# Editing a nanobody against a DUF1127 protein

The target is a small DUF1127 domain-containing protein from Roseobacteraceae, and the sequence used may be just one domain of it.

Target sequence: MAQALNATTQTLGFADRFAEFRKNLADRWARYRVYQETLAELSHLDDRDLLDLGMSRSQIRQVALEAAYGN

The site is a largely helical surface with connecting loops, where hydrophobic side chains lie among acidic and polar ones. The binder is a 118-residue nanobody, numbered sequentially rather than by an antibody scheme.

Starting nanobody: QVQLVESGGGLVRPGGSLRLSCAASGSDPILLVMGWYRQAPGKQRELVARINVLGTPDYADSVKGRFTISRDNAKNAVYLQMNSLKPEDTAVYYCNAIDLRYGRNEYWGQGTQVTVSS

Co-folded model of the target and the binder:
Amino acid sequence: MAQALNATTQTLGFADRFAEFRKNLADRWARYRVYQETLAELSHLDDRDLLDLGMSRSQIRQVALEAAYGN
Amino acid sequence: QVQLVESGGGLVRPGGSLRLSCAASGSDPILLVMGWYRQAPGKQRELVARINVLGTPDYADSVKGRFTISRDNAKNAVYLQMNSLKPEDTAVYYCNAIDLRYGRNEYWGQGTQVTVSS
Repeated sequence: MAQALNATTQTLGFADRFAEFRKNLADRWARYRVYQETLAELSHLDDRDLLDLGMSRSQIRQVALEAAYGN
Repeated sequence: QVQLVESGGGLVRPGGSLRLSCAASGSDPILLVMGWYRQAPGKQRELVARINVLGTPDYADSVKGRFTISRDNAKNAVYLQMNSLKPEDTAVYYCNAIDLRYGRNEYWGQGTQVTVSS
């Protein structure tokens, strides 16, 4: 009885940590997809369109990173 | 859907100040550029100020030195501090935001009236 309860308690604690780990990975993958999509959209704009958006071509990677990973 | 909610407009005397606020709501918007446009009666809508997600501002010449744009990325909010207001600043001010996820999406607020008059 005590060993089964201890194993159950460890399994629940480990399962909770594993579920949180999987969620964190999914969140990181979602942010990476935002980065890729934003970078792709900005890369298709010409320099005039980028200036109309208040940015330069040299900034587009930083903009995409901030959009995906910024607060 | 992203919804832009504006506030802070009103009536002020020349030389006065107002602070406009605009907050975006909706499911997880990523707003690369936020800004303010204005339209006076009988005139075309014109850019007042905009700010990209890096915090780089861009101002119309007519407002440089008097207006300050800022944004809070965590709140998806943009602010316009308007100082030394002149009668020529009288217009409806519109919040604008651009999101490029899933193609280009541009959002507009309903507008807030700013009137500078004695």

All structures and binding effects described here are computational predictions, not measurements.

Initially, the nanobody's CDR1 loop sets I30, L32 and V33 against hydrophobic parts of the target. In CDR2, R50 and N52 hydrogen-bond to target backbone, while V53 and L54 lie on a helix. CDR3 adds I98 and L100. Each candidate edits the parent sequence, meaning the best design so far.

## Candidate 1: D to P at position 28

Under this CDR1 edit, predicted affinity barely moves. Neither aspartate nor proline holds a steady contact with the target, so the change has no interaction of its own to lose. Nearby, binder I30 slips off target V34. The parent sequence stays.

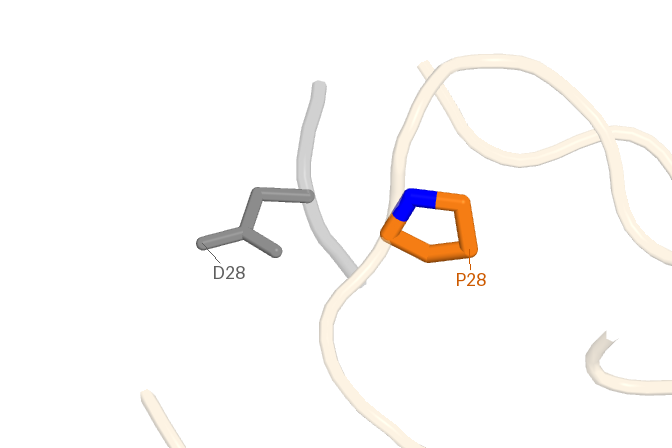
D to P at position 28, with no target residue close enough to draw; close-ups show old side chains gray, new ones orange and target residues blue. In every panel, a dashed line is a polar contact in that particular model; only those that persist from model to model count as bonds in the text.

## Candidate 2: L to N at position 54

What this CDR2 edit does to predicted binding is weaken it. The leucine rests against target Q59, Q62, V63 and E66, whereas the asparagine variant cannot be placed reliably. A polar amide is probably a poor partner for valine and the hydrocarbon stems of its neighbors. Leucine is kept.

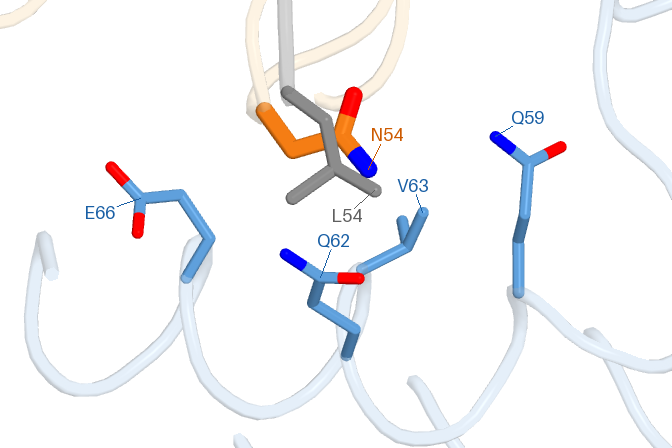
L to N at position 54, with target Q59, Q62, V63 and E66.

## Candidate 3: L to V at position 100

With valine at this CDR3 position, modelled binding holds about steady. The shorter side chain still reaches target E41 and L42, suggesting that leucine's length is not essential. Binder R50 stops pressing against target D52. The edit is not adopted.

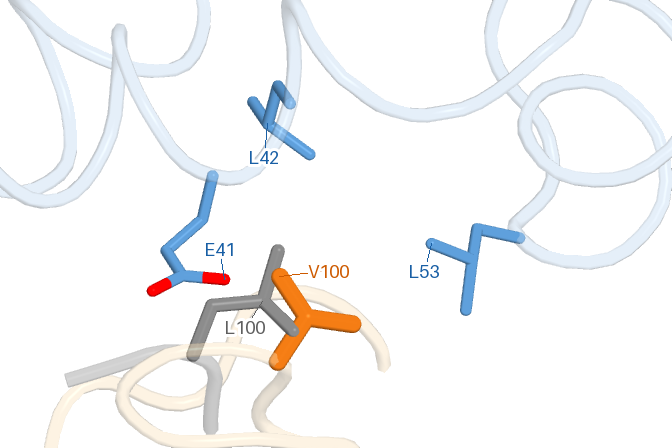
L to V at position 100, with target E41, L42 and L53.

## Candidate 4: R to W at position 50

The computed outcome of this CDR2 edit is a loss of binding. Arginine donates hydrogen bonds to the backbone of target L51 and D52 and lies against D52 and G54. Tryptophan gives no dependable complex, perhaps because its rigid ring lacks arginine's reach and charge. Arginine stays.

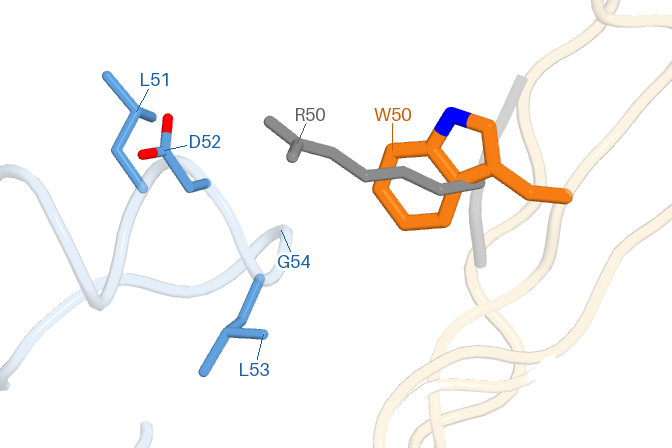
R to W at position 50, with target L51, D52, L53 and G54.

## Candidate 5: L to F at position 54 and L to Y at position 100

Under these edits, predicted affinity moves downward. The leucines cover separate patches, around target V63 and around target E41 and L42. With aromatic rings replacing both, the binding arrangement becomes uncertain. Crowding is plausible, but neither edit can be singled out, and both are dropped.

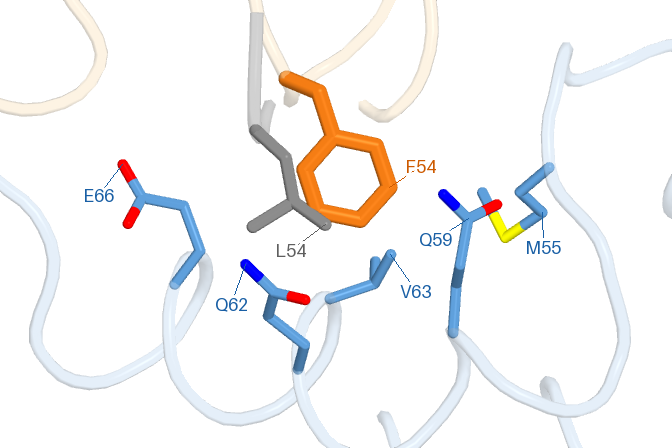
L to F at position 54, with target M55, Q59, Q62, V63 and E66.

## Candidate 6: R to D at position 50

Aspartate here is predicted to weaken binding, and no convincing complex emerges. Unlike arginine, a carboxylate cannot donate hydrogen bonds to backbone carbonyls, and target D52 may repel it. Together with the tryptophan result, this suggests a need for a long, positive donor. The parent sequence stands.

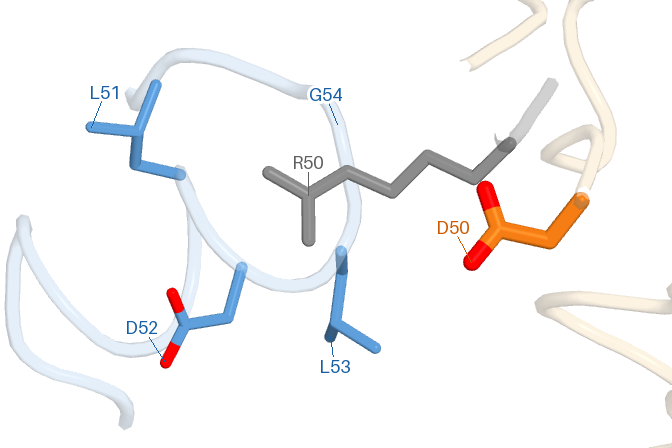
R to D at position 50, with target L51, D52, L53 and G54.

## Candidate 7: L to N at position 100

With this edit, computed binding stays about level with the parent sequence. Asparagine only grazes target E41 and gives up leucine's contact with target L42, while binder I30 leaves target V34. Hydrophobic contact at position 100 apparently contributes little. The edit is not carried forward.

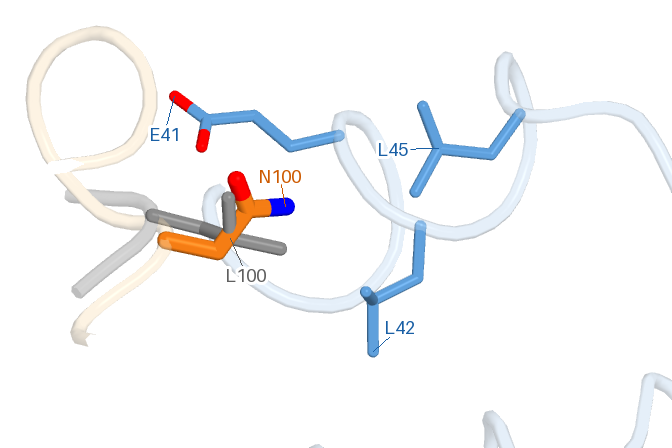
L to N at position 100, with target E41, L42 and L45.

## Candidate 8: I to L at position 30 and N to D at position 52

The predicted outcome for engagement of the target is a loss. Isoleucine meets target V34 and A67, and asparagine hydrogen-bonds to the backbone of target G54; the variant has no trustworthy placement. Leucine changes the branching and aspartate removes a donor, so either could be responsible. Neither is kept.

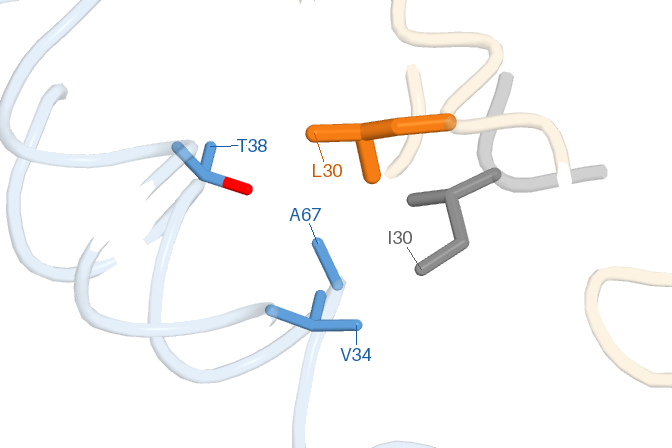
I to L at position 30, with target V34, T38 and A67.

## Candidate 9: I to W at position 30

Under this edit, modelled affinity is essentially unchanged. The nanobody sits differently, with tryptophan against target V63, E66 and A67 where isoleucine touches V34 and A67. Repositioning seems to accommodate the ring without benefit, and isoleucine remains.

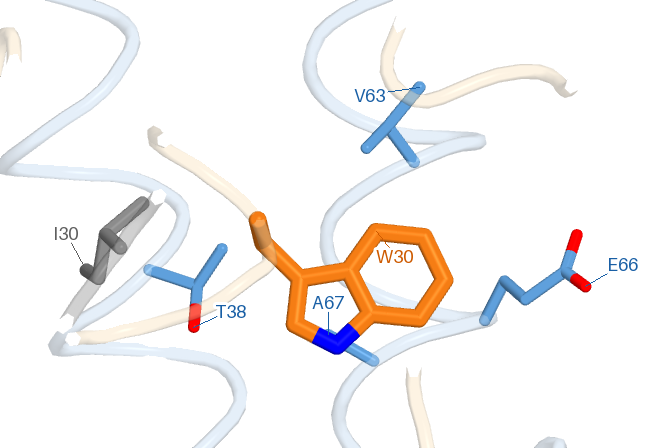
I to W at position 30, with the old binder laid onto the new pose and target T38, V63, E66 and A67 drawn.

## Candidate 10: I to R at position 30 and L to P at position 100

What this pair does to computed binding is weaken it, leaving the new contacts unresolved. Arginine brings charge to a position facing hydrophobic target V34 and A67. Proline, replacing the leucine beside target E41 and L42, may distort CDR3. The effects cannot be separated, and the pair is discarded.

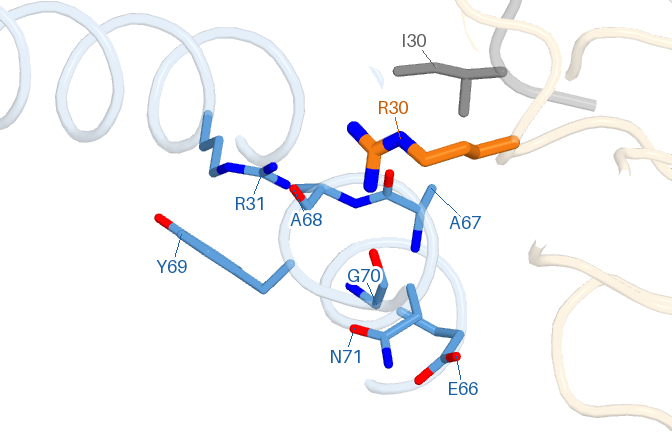
I to R at position 30, with the variant laid onto the earlier design's pose and target R31, E66, A67, A68, Y69, G70 and N71 drawn.

## Candidate 11: G to R at position 103

With this CDR3 edit, predicted binding holds roughly steady. Glycine brushes target E41, but arginine forms no lasting contact with the target. An opposite charge nearby evidently does not guarantee a salt bridge. Glycine is retained.

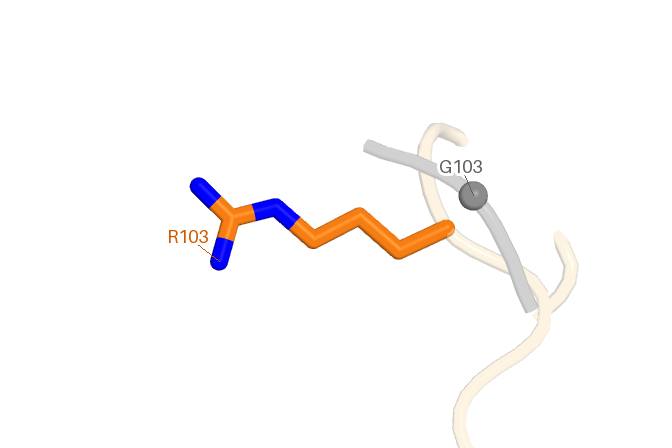
G to R at position 103, with the old binder laid onto the new pose and no target residue close enough to draw.

## Candidate 12: D to P at position 28 and N to Q at position 52

The modelled outcome of these edits is improved binding. Proline remains clear of the target. Glutamine trades asparagine's hydrogen bond to target G54 for light contact with target L53, G54, M55, Q59 and V63. Binder P29 takes over target V34, binder I30 reaches target G70 and N71, and binder L54 leaves target Q59.

Since the proline alone changes little, the longer glutamine probably drives this adjustment, possibly with the proline's help. This candidate becomes the parent sequence.

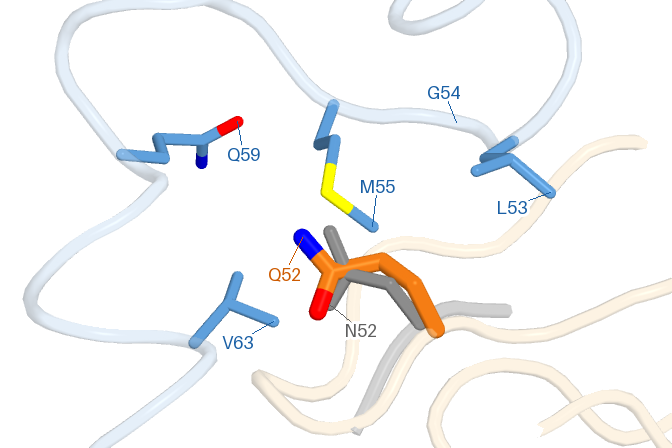
N to Q at position 52, with target L53, G54, M55, Q59 and V63.

## Candidate 13: L to G at position 54

Under this edit, predicted affinity falls. Leucine covers target Q62, V63 and E66, whereas glycine merely skims V63, E66 and A67 from a shifted orientation. As with asparagine, the likely cost is lost hydrophobic surface. The parent sequence keeps its leucine.

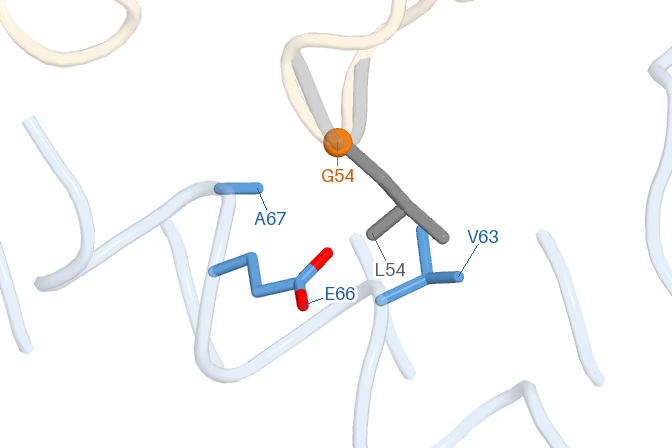
L to G at position 54, with the old binder laid onto the new pose and target V63, E66 and A67 drawn.

## Candidate 14: L to P at position 31

This CDR1 edit is predicted to strengthen binding. Neither residue steadily touches the target, yet binder P28 now meets target R31, binder P29 meets target A67, and binder Q52 hydrogen-bonds to the backbone of target G54. Proline restricts backbone rotation and may hold the loop in a useful shape. The edit joins the parent sequence.

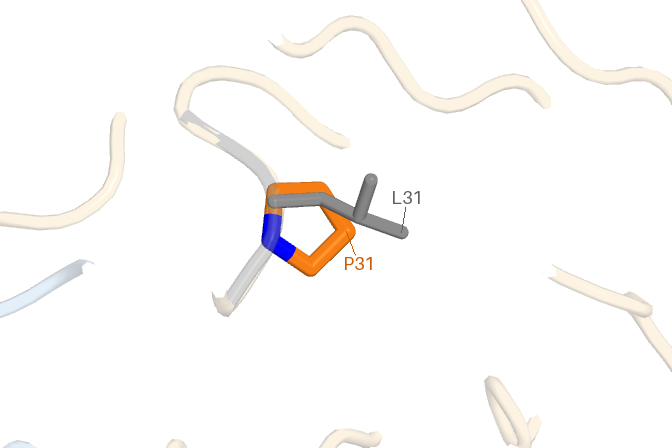
L to P at position 31, with no target residue close enough to draw.

## Candidate 15: P to G at position 29 and R to K at position 101

With these edits, computed binding improves over the parent sequence. Proline's contacts with target V34 and A67 give way to glycine's faint ones with target R31, A67, A68 and N71. In CDR3, arginine's salt bridge to target E37 is lost, and lysine lies against target V34 instead.

Binder I30 gains target E66, binder L32 gains target M55, and binder P28 moves from target R31 to A30. A closer overall fit may outweigh the salt bridge, although neither edit is tested alone. Both are carried forward.

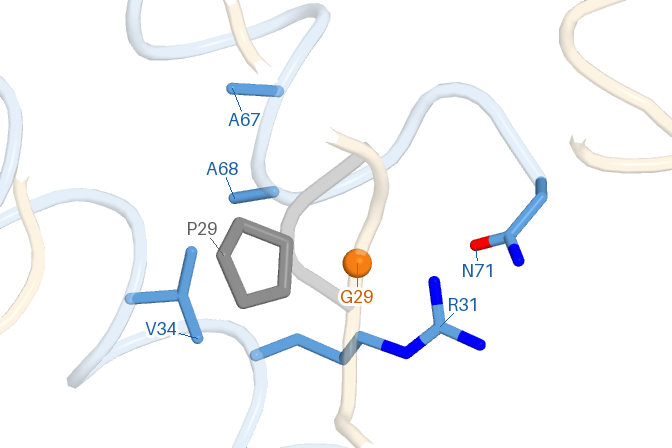
P to G at position 29, with target R31, V34, A67, A68 and N71.

## Candidate 16: I to R at position 30 and L to M at position 54

The predicted outcome is a large loss of binding. Isoleucine nestles against target E66, A67, G70 and N71, its backbone hydrogen-bonded to that of A67, while leucine covers target Q62, V63 and E66. The variant finds no reliable position. Replacing both branched side chains with flexible ones, one charged, may loosen the fit. Both edits are rejected.

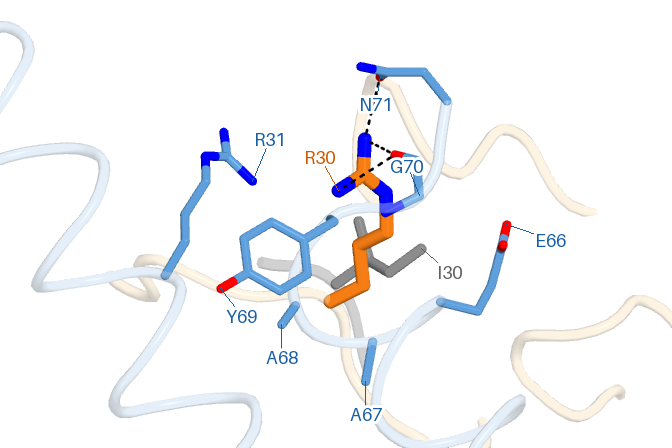
I to R at position 30, with target R31, E66, A67, A68, Y69, G70 and N71.

## Candidate 17: G to L at position 29 and I to V at position 30

Under these edits, modelled affinity drops sharply. Leucine leans on target V34 in place of glycine's light contacts. Valine preserves the backbone bond to target A67 and the contacts with A67, G70 and N71, but misses E66. Binder P28 loses target A30 and binder L32 loses target M55 and V63, while binder N76 gains a hydrogen bond to target N71. CDR1 appears to sit less snugly, through either edit or both. The parent sequence stands.

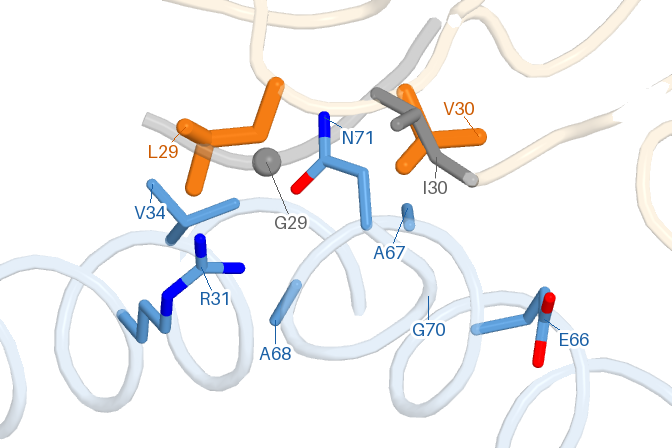
I to V at position 30 and G to L at position 29, with target R31, V34, E66, A67, A68, G70 and N71.

## The resulting design

Candidate 15 is the best overall, carrying P28, G29, P31, Q52 and K101. It is predicted to bind far better than the starting nanobody, with moderate confidence in the modelled interface.

Final nanobody: QVQLVESGGGLVRPGGSLRLSCAASGSPGIPLVMGWYRQAPGKQRELVARIQVLGTPDYADSVKGRFTISRDNAKNAVYLQMNSLKPEDTAVYYCNAIDLKYGRNEYWGQGTQVTVSS

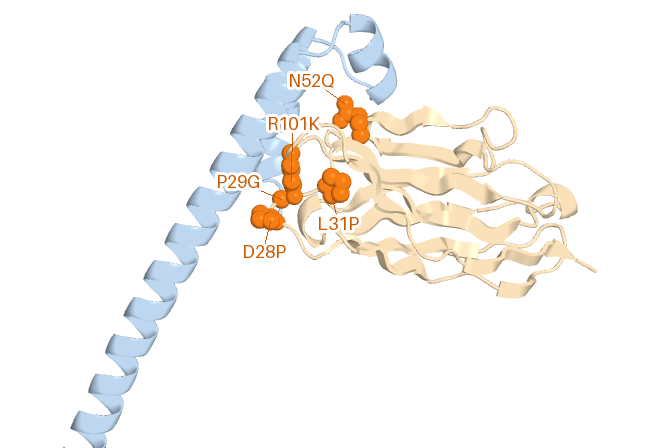
The whole final complex, with the target pale blue, the binder pale orange and side chains that differ from the start as orange spheres.

## What the target wants from a binder

The predictions favor aliphatic side chains along the target's last helix: binder L54 and V53 around target V63 and E66, binder L32 against target M55 and V63, and binder I30 near target A67. The exposed backbone of target D52 and G54 suits long hydrogen-bond donors, supplied by binder R50 and Q52.

Loop shape also appears to matter. The predictions favor proline at binder position 31, and glycine at 29 together with lysine at 101. At the edges, binder Y102 hydrogen-bonds to target E37, the backbone of binder G103 to target E41, and framework N73 to target E66. Binder position 100 tolerates valine or asparagine in the starting design, without gain.

The edits to avoid are tryptophan or aspartate at binder position 50 and asparagine or glycine at 54. Arginine at 30, aromatic rings at 54 and 100, and leucine at 29 with valine at 30 also warrant caution, although their predicted losses come only from paired edits.